The target is a phosphoesterase from Chloroflexota, possibly a single domain of the protein: MTADPTHPTRRWIDRHSFTGDMLFGLVSDTHIPEARAAIFDEVYAAFRGVDLILHAGDMHDIVVLDWLQEVAPVLGVRGNGDDGSSGRPVAPDDDPRLPYNQLLDVDGLLIGMTHDFPHEPYVGADLNHRMERHFEGRVDVVVAGDTHVPVVAHWEDVLVVNSGSPMFPRNLQTQLGTIGFLEVRGGAVVDAWIEQLH

The starting design is a 78-residue minibinder: LNDADVEIERTRRVDADGSVAVTVILRRGDAEVTVEIVRDAAHPNRIPIMEFKANTDLSALGAKAFAVALEVRAELMR

Co-folded model of the target and the binder:
């Protein structure tokens, strides 16, 4: 599926496979530099020890991924604010960390990441259609952003996690916000949570 | 969505460890959405978990259920 014919070199979906137990750090909507010139130090401290950071989009400046990589490897997705709108830097079309969607396979557990995934309950055909659009099939976990509202919820047997924004919670004003975590062991989610930064 | 047509039930449980669970059931005709919002006493800095179970597609009842869940979550975080 070609999701963006105006940018044909952007990848719609990247796929990654992992084996073993993993702790993911989840972050989204950092809005650099509009929210703040730099990410709050509390984010880096909280992610110490995670195996992989997932950024669900709207970095605004791609340097955010470079900063987070000092803590752990990073995979992201291109948000609607990462296209150079309103004079923002344009993330390179071919950056290896930044397709529109990510699909991770961790010992058979499927994790899909996309920027804009509805936060209200969807079931049945509508849920299946949305997952097919972004991930080419159903997944066990969806990681999303866009709303700046943290959510950990199940829709049917699909876990949906939106970590909110560490910089700009609820899209209101710059302040310490939230990050998320996802823990996978033996090909299963053993925990998923969102923390308010202090 | 017309609020007069939606039936809402809300129950609260406090567990022995101090965790609080609020269950909200929303009904309109045959459609039903249940949400359980849980604050884990062992992790006071975590955002309460929301667990949805629904027999309906994308609908205004689902959106209402999510809005109610966020209000309950805010109450639990106070």
């Amino acid at each position: 599926m070609t999701a963006d014919p105006t940018h044909p070199t952007r990848r719609w979906i990247d796929r990654h496979s992992f084996t073993g137990d993993m702790l993911f750090g989840l972050v989204s909507d950092t809005h650099i530099p509009e929210a703040r010139a730099a990410i709050f130090d509390e984010v880096y401290a909280a992610f110490r020890g995670v195996d992989l950071i997932l950024h669900a989009g709207d970095m605004h400046d791609i340097v955010v991924l470079d900063w987070l990589q000092e803590v752990a490897p990073v995979l992201g997705v291109r948000g609607n604010g990462d296209d150079g709108s309103s004079g923002r830097p344009v993330a390179p079309d071919d950056d290896p960390r930044l397709p529109y969607n990510q699909l991770l396979d961790v010992d058979g557990l499927l994790i899909g990441m996309t920027h804009d995934f509805p936060h209200e309950p969807y079931v049945g055909a509508d849920l299946n259609h949305r997952m097919e659009r972004h991930f080419e099939g159903r997944v066990d976990v969806v990681v999303a952003g866009d709303t700046h509202v943290p959510v950990v919820a199940h829709w049917e047997d699909v876990l949906v996690v939106n970590s909110g924004s560490p910089m700009f919670p609820r899209n209101l004003q710059t302040q310490l916000g939230t990050i998320g975590f996802l823990e996978v062991r033996g090909g299963a989610v053993v925990d998923a949570w969102i923390e308010q930064l202090h | 969505l017309n609020d007069a047509d939606v039936e809402i039930e809300r129950t609260r449980r406090v567990d022995a460890d101090g965790s609080v669970a609020v269950t909200v059931i929303l009904r309109r005709g045959d459609a039903e959405v249940t949400v359980e919002i849980v604050r884990d006493a062992a992790h006071p800095n975590r955002i309460p978990i929301m667990e949805f179970k629904a027999n309906t597609d994308l609908s205004a009842l689902g959106a209402k259920a999510f809005a109610v869940a966020l209000e309950v979550r805010a109450e639990l975080m106070r």

The site centres on two target strands, one running from Val151 to Trp155 and the other including Asp191 and Trp193. The binder's fourth strand pairs with the first through backbone hydrogen bonds, while the loop leading into it lies along the second. The binder's helix rests against target residues including His119, Glu120 and Val151. All structures and binding changes here are computed, not observed.

Each mutant is built on the best design so far, called the reference, and compared with it. Mutated residues always belong to the binder.

We begin with Met50 to Ile and Glu51 to Tyr, both in the pairing strand. Met50 packs against target Val151, and Glu51 against His154. There is reason to expect that this pair strengthens binding, so it becomes the reference. Ile50 gives up the Val151 contact but makes backbone hydrogen bonds to both Val152 and His154. Tyr51 lies against His154, and binder Ile49 now meets Val152. Both new residues suit a strand, which may steady the pairing, though neither can be credited alone.

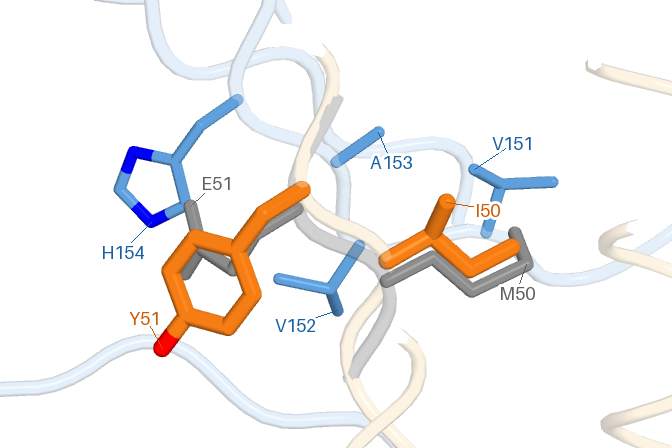
Met50 to Ile and Glu51 to Tyr beside target Val151 to His154, with old side chains gray, new ones orange and target residues blue. Throughout, dashed lines are the polar contacts of just the one model drawn; a bond that most other predictions lack is treated as absent in the text.

Next come Pro48 to Ala and Ala54 to Leu. The loop proline only grazes target Val152, while Ala54, in the strand, packs against Val123. The predicted advantage goes to the reference, by a wide margin. The mutant cannot be placed reliably on the target, so any explanation is tentative: the loop may need proline's rigidity, or leucine may be too bulky.

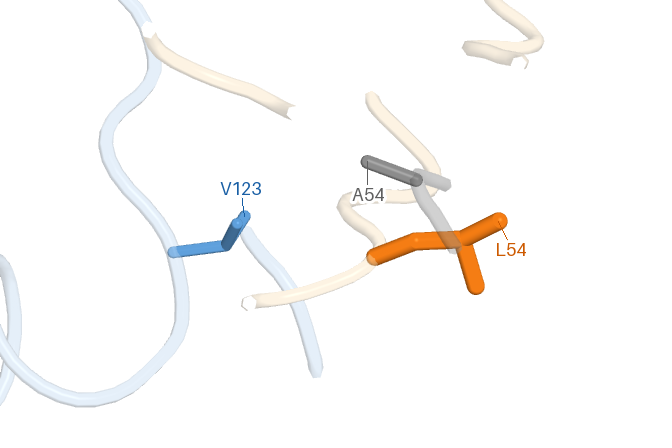
Ala54 to Leu near target Val123, with the mutant laid onto the earlier pose.

Now take Arg46 to Lys with Arg78 to Leu. Arg46, in the loop, forms a salt bridge with target Asp191 and packs against Trp193; Arg78 has no lasting contact. Against the reference, this mutant loses heavily on predicted affinity. Lysine keeps both interactions, although binder Ser59 loses touch with Tyr122. Arginine's flat guanidinium group may suit an acid beside an aromatic ring better than an amine does, but the second mutation clouds that inference.

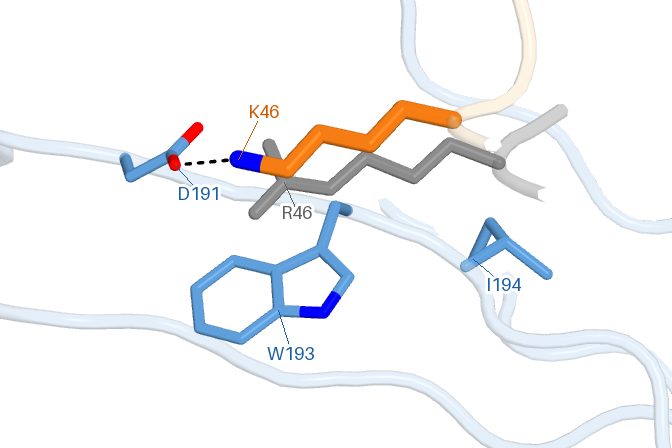
Arg46 to Lys beside target Asp191, Trp193 and Ile194.

Arg46 to Ile changes the same partner of Asp191 and Trp193, this time alone. Computed affinity is far lower than the reference's. Isoleucine still touches Trp193, but the salt bridge is gone, and binder Ile47 comes away from Pro150. Hydrophobic contact apparently cannot replace arginine's combination of charge, reach and shape.

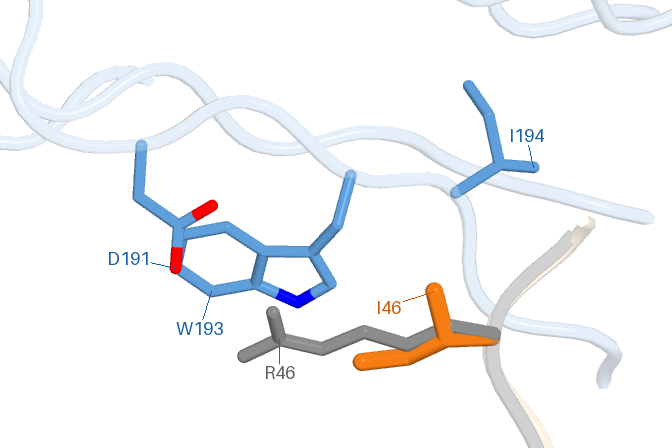
Arg46 to Ile beside target Asp191, Trp193 and Ile194.

Ile49 to Arg alters a strand residue that packs against target Val152. We can expect weaker binding. Yet arginine keeps that contact and adds a salt bridge to Asp191 and a hydrogen bond to the Ala192 backbone, while binder Ser59 leaves Tyr122. New polar contacts need not pay their way: this arginine may compete with Arg46 for the same acid, and it replaces a good strand former.

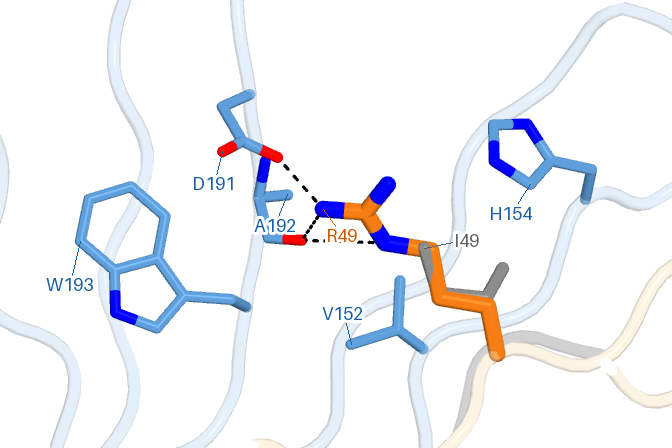
Ile49 to Arg among target Val152, His154, Asp191, Ala192 and Trp193.

Ile50 to Val removes one carbon from a residue whose backbone bonds to target Val152 and His154. The prediction gives the advantage to the reference. Both bonds survive, but further along the binder, Ala54 loses Val123 and Ser59 loses Tyr122. The smaller side chain may underfill the interface and change how the binder sits.

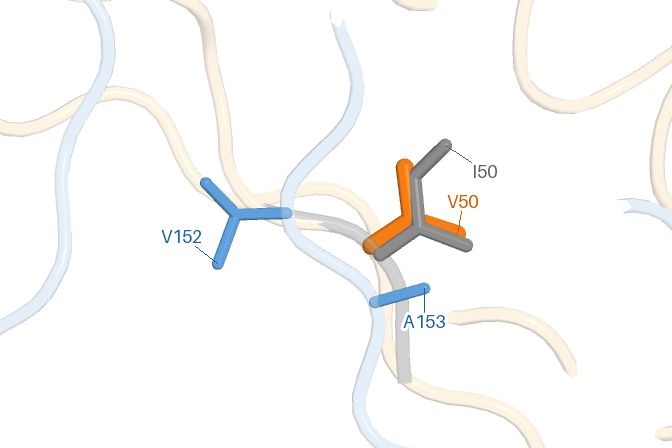
Ile50 to Val beside target Val152 and Ala153.

Consider Arg46 to Tyr with Tyr51 to Phe, replacing the partner of target Asp191 and Trp193 and the ring against His154. The mutant loses badly on modelled affinity. The binder shifts position, and neither new residue holds a stable contact. Losing Arg46 could be enough to explain this, so we learn little about the hydroxyl of Tyr51.

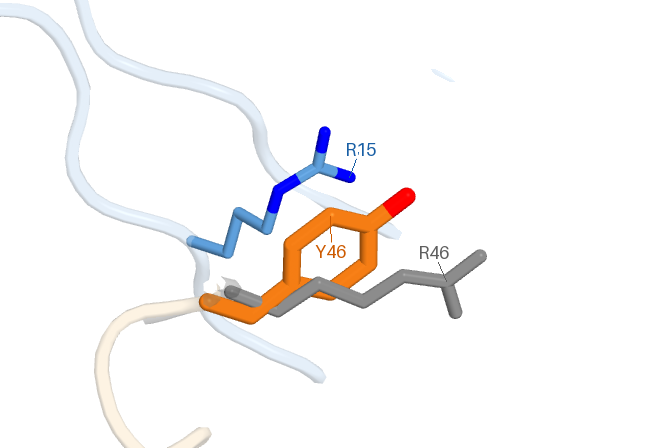
Arg46 to Tyr near target Arg15, with the old binder laid onto the new pose.

The next mutant combines Ile49 to Thr and Leu58 to Asp. Ile49 touches target Val152, whereas Leu58, in a loop, makes no regular contact. Predicted affinity is higher, and both mutations enter the reference. Threonine keeps the Val152 contact, and Asp58 stays off the target. Binder Phe52 gains a backbone hydrogen bond to Glu156, while Ile47 loses one to Ile194. Threonine preserves a branched shape suited to strands, and aspartate may suit an exposed loop; either could be responsible.

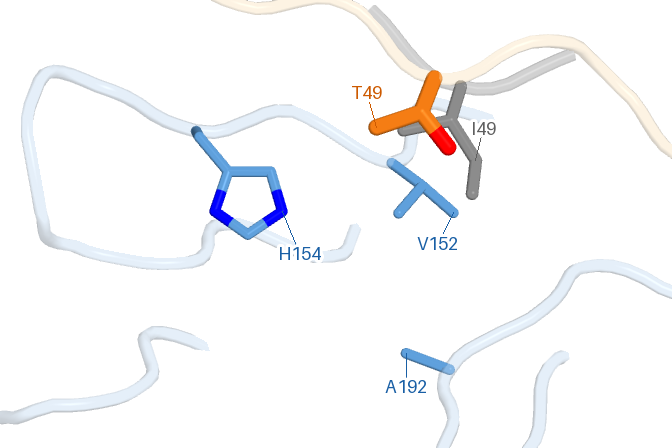
Ile49 to Thr beside target Val152, His154 and Ala192.

Thr11 to Asp and Glu32 to Arg fall in the binder's first and third strands, where neither original residue engages the target. There is reason to expect weaker binding than the new reference. The replacements also stay clear, and binder Ile47 even regains its bond to Ile194. The contacts do not explain the loss.

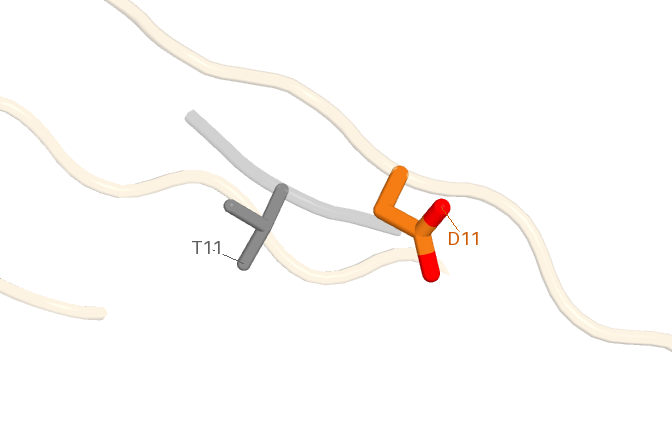
Thr11 to Asp, with no target residue close enough to draw.

Arg46 to Leu is paired with Asn55 to Ile. Arg46 still holds target Asp191 and Trp193, and Asn55 is a loop residue with no consistent partner. In the prediction, the reference comes out far ahead. Leu46 keeps only Trp193, Ile55 picks up Val123, and binder Phe52 loses its bond to Glu156. The added hydrophobic contact seems unable to offset the missing arginine.

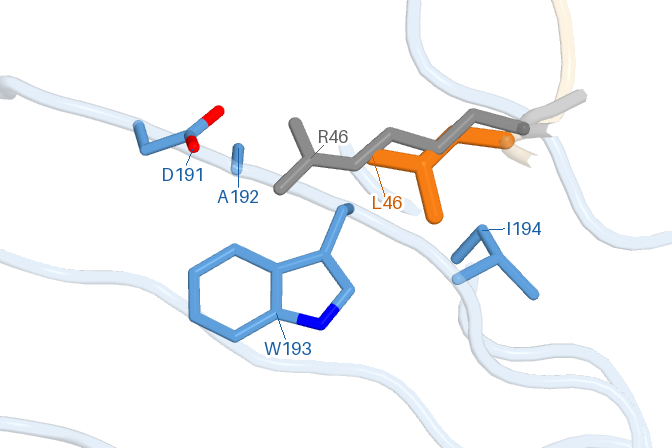
Arg46 to Leu beside target Asp191 to Ile194.

Tyr51 to Asp replaces the ring that packs against target His154. This mutant loses on predicted affinity. Aspartate hydrogen-bonds to the histidine instead. Backbone bonds form from binder Asn45 to Gln196 and Ile47 to Ile194, but the one from Phe52 to Glu156 disappears. Probably a broad ring serves His154 better, and aspartate, a poor strand former, loosens this end of the pairing.

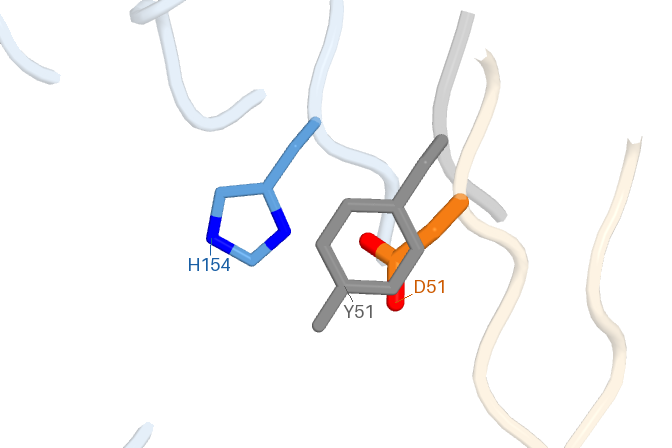
Tyr51 to Asp beside target His154.

Gly62 to Tyr changes a helix position that just brushes target Pro121. Computed affinity is lower than the reference's. Tyrosine packs against Pro121 and Val123, and binder Ile47 recovers its bond to Ile194, so the contacts offer no clear cause. Perhaps the ring crowds a place where the helix needs to approach closely.

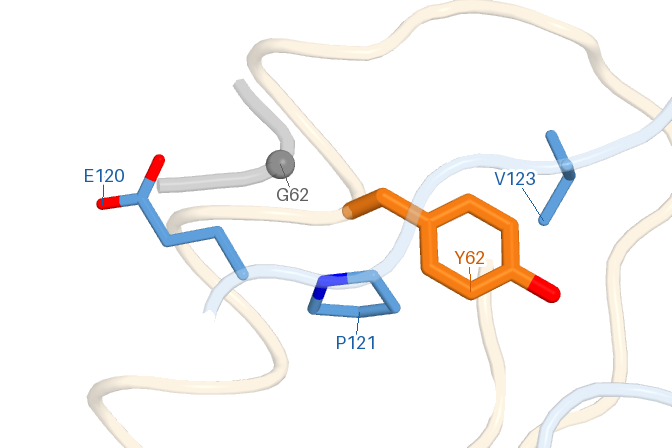
Gly62 to Tyr beside target Glu120, Pro121 and Val123.

Ile50 to Phe changes a residue that, in the current reference, packs against target Ala153 and bonds through its backbone to Val152 and His154. We can expect stronger binding, and this mutant becomes the reference. Phenylalanine keeps those contacts and also reaches Val151, while the backbone bonds from binder Asn45 to Gln196 and Ile47 to Ile194 return. Taken with the valine result, this suggests a hydrophobic patch that rewards fuller coverage.

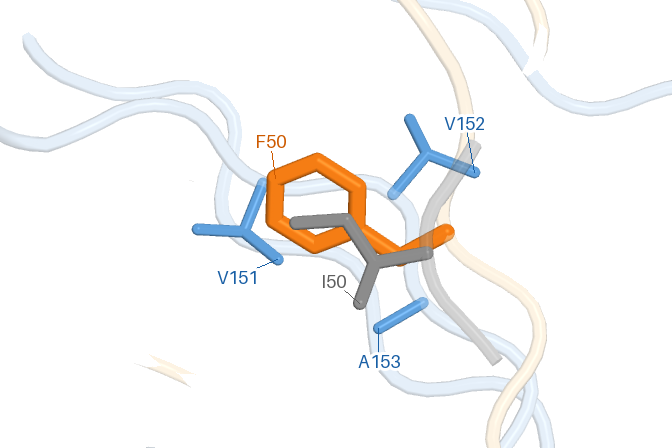
Ile50 to Phe beside target Val151, Val152 and Ala153.

Arg46 to Leu now comes with Ser59 to Asp. Arg46 contacts target Asp191 and Trp193, and Ser59, in the helix, packs against Pro121. The predicted advantage lies with the reference. Leucine touches Trp193 and Glu195 without a salt bridge, and Asp59 sits near the like charge of target Asp126. Both changes plausibly cost something on this acidic surface.

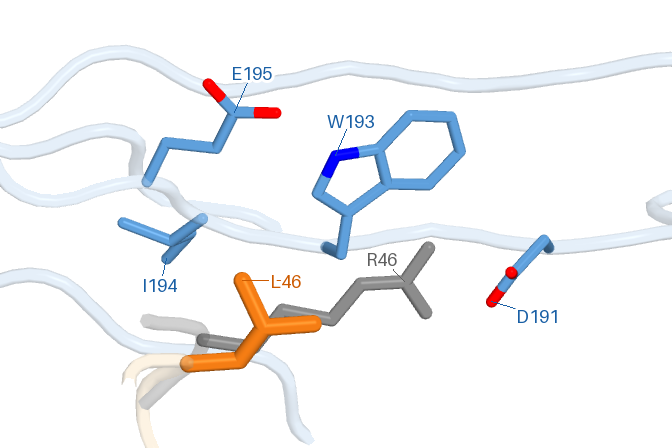
Arg46 to Leu beside target Asp191, Trp193, Ile194 and Glu195.

Ala16 to Asp, in a loop, and Ala67 to Ser, in the helix, replace residues with no persistent target contact. The mutant roughly ties on predicted affinity, and the reference stands. Neither new side chain engages the target, which probably explains the tolerance.

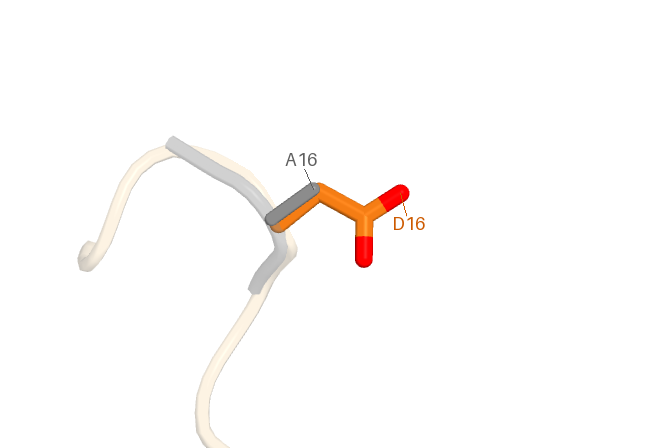
Ala16 to Asp, with no target residue near enough to show.

The best design overall is therefore the Ile50 to Phe mutant, carrying Thr49, Phe50, Tyr51 and Asp58. Its interface is modelled with confidence, and it is predicted to bind far better than the starting design.

Its sequence is: LNDADVEIERTRRVDADGSVAVTVILRRGDAEVTVEIVRDAAHPNRIPTFYFKANTDDSALGAKAFAVALEVRAELMR

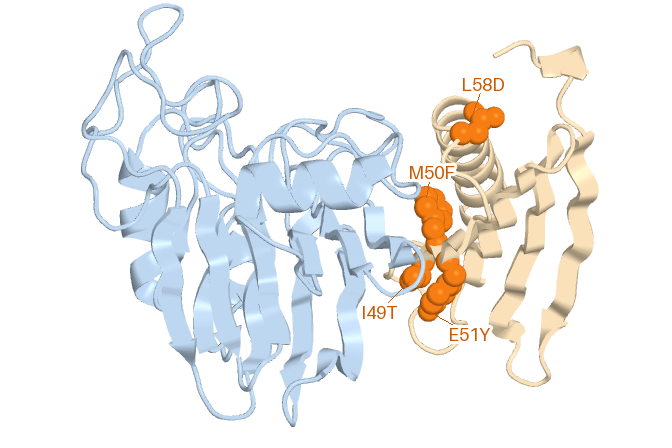
The final complex, with the target pale blue, the binder pale orange and side chains that differ from the start as orange spheres.

What does this target want? The predictions favor a binder strand paired with target Val152, His154 and Glu156. Along it, they favor a large hydrophobic residue at 50 to cover Val151 and Ala153, tyrosine at 51 against His154, and a compact, branched residue at 49 beside Val152. In the preceding loop they favor arginine at 46, against Asp191 and Trp193; every mutant lacking it falls behind, even with lysine. Binder Ile47, Phe52, Phe66 and Arg73 also support the modelled interface, though their side chains remain untested.

The predictions argue against arginine at 49, a smaller residue at 50, aspartate at 51 and a bulky ring at 62. Less certainly, since these changes come in pairs, they favor keeping Pro48 and Ala54 and avoiding negative charge at 59, near target Asp126.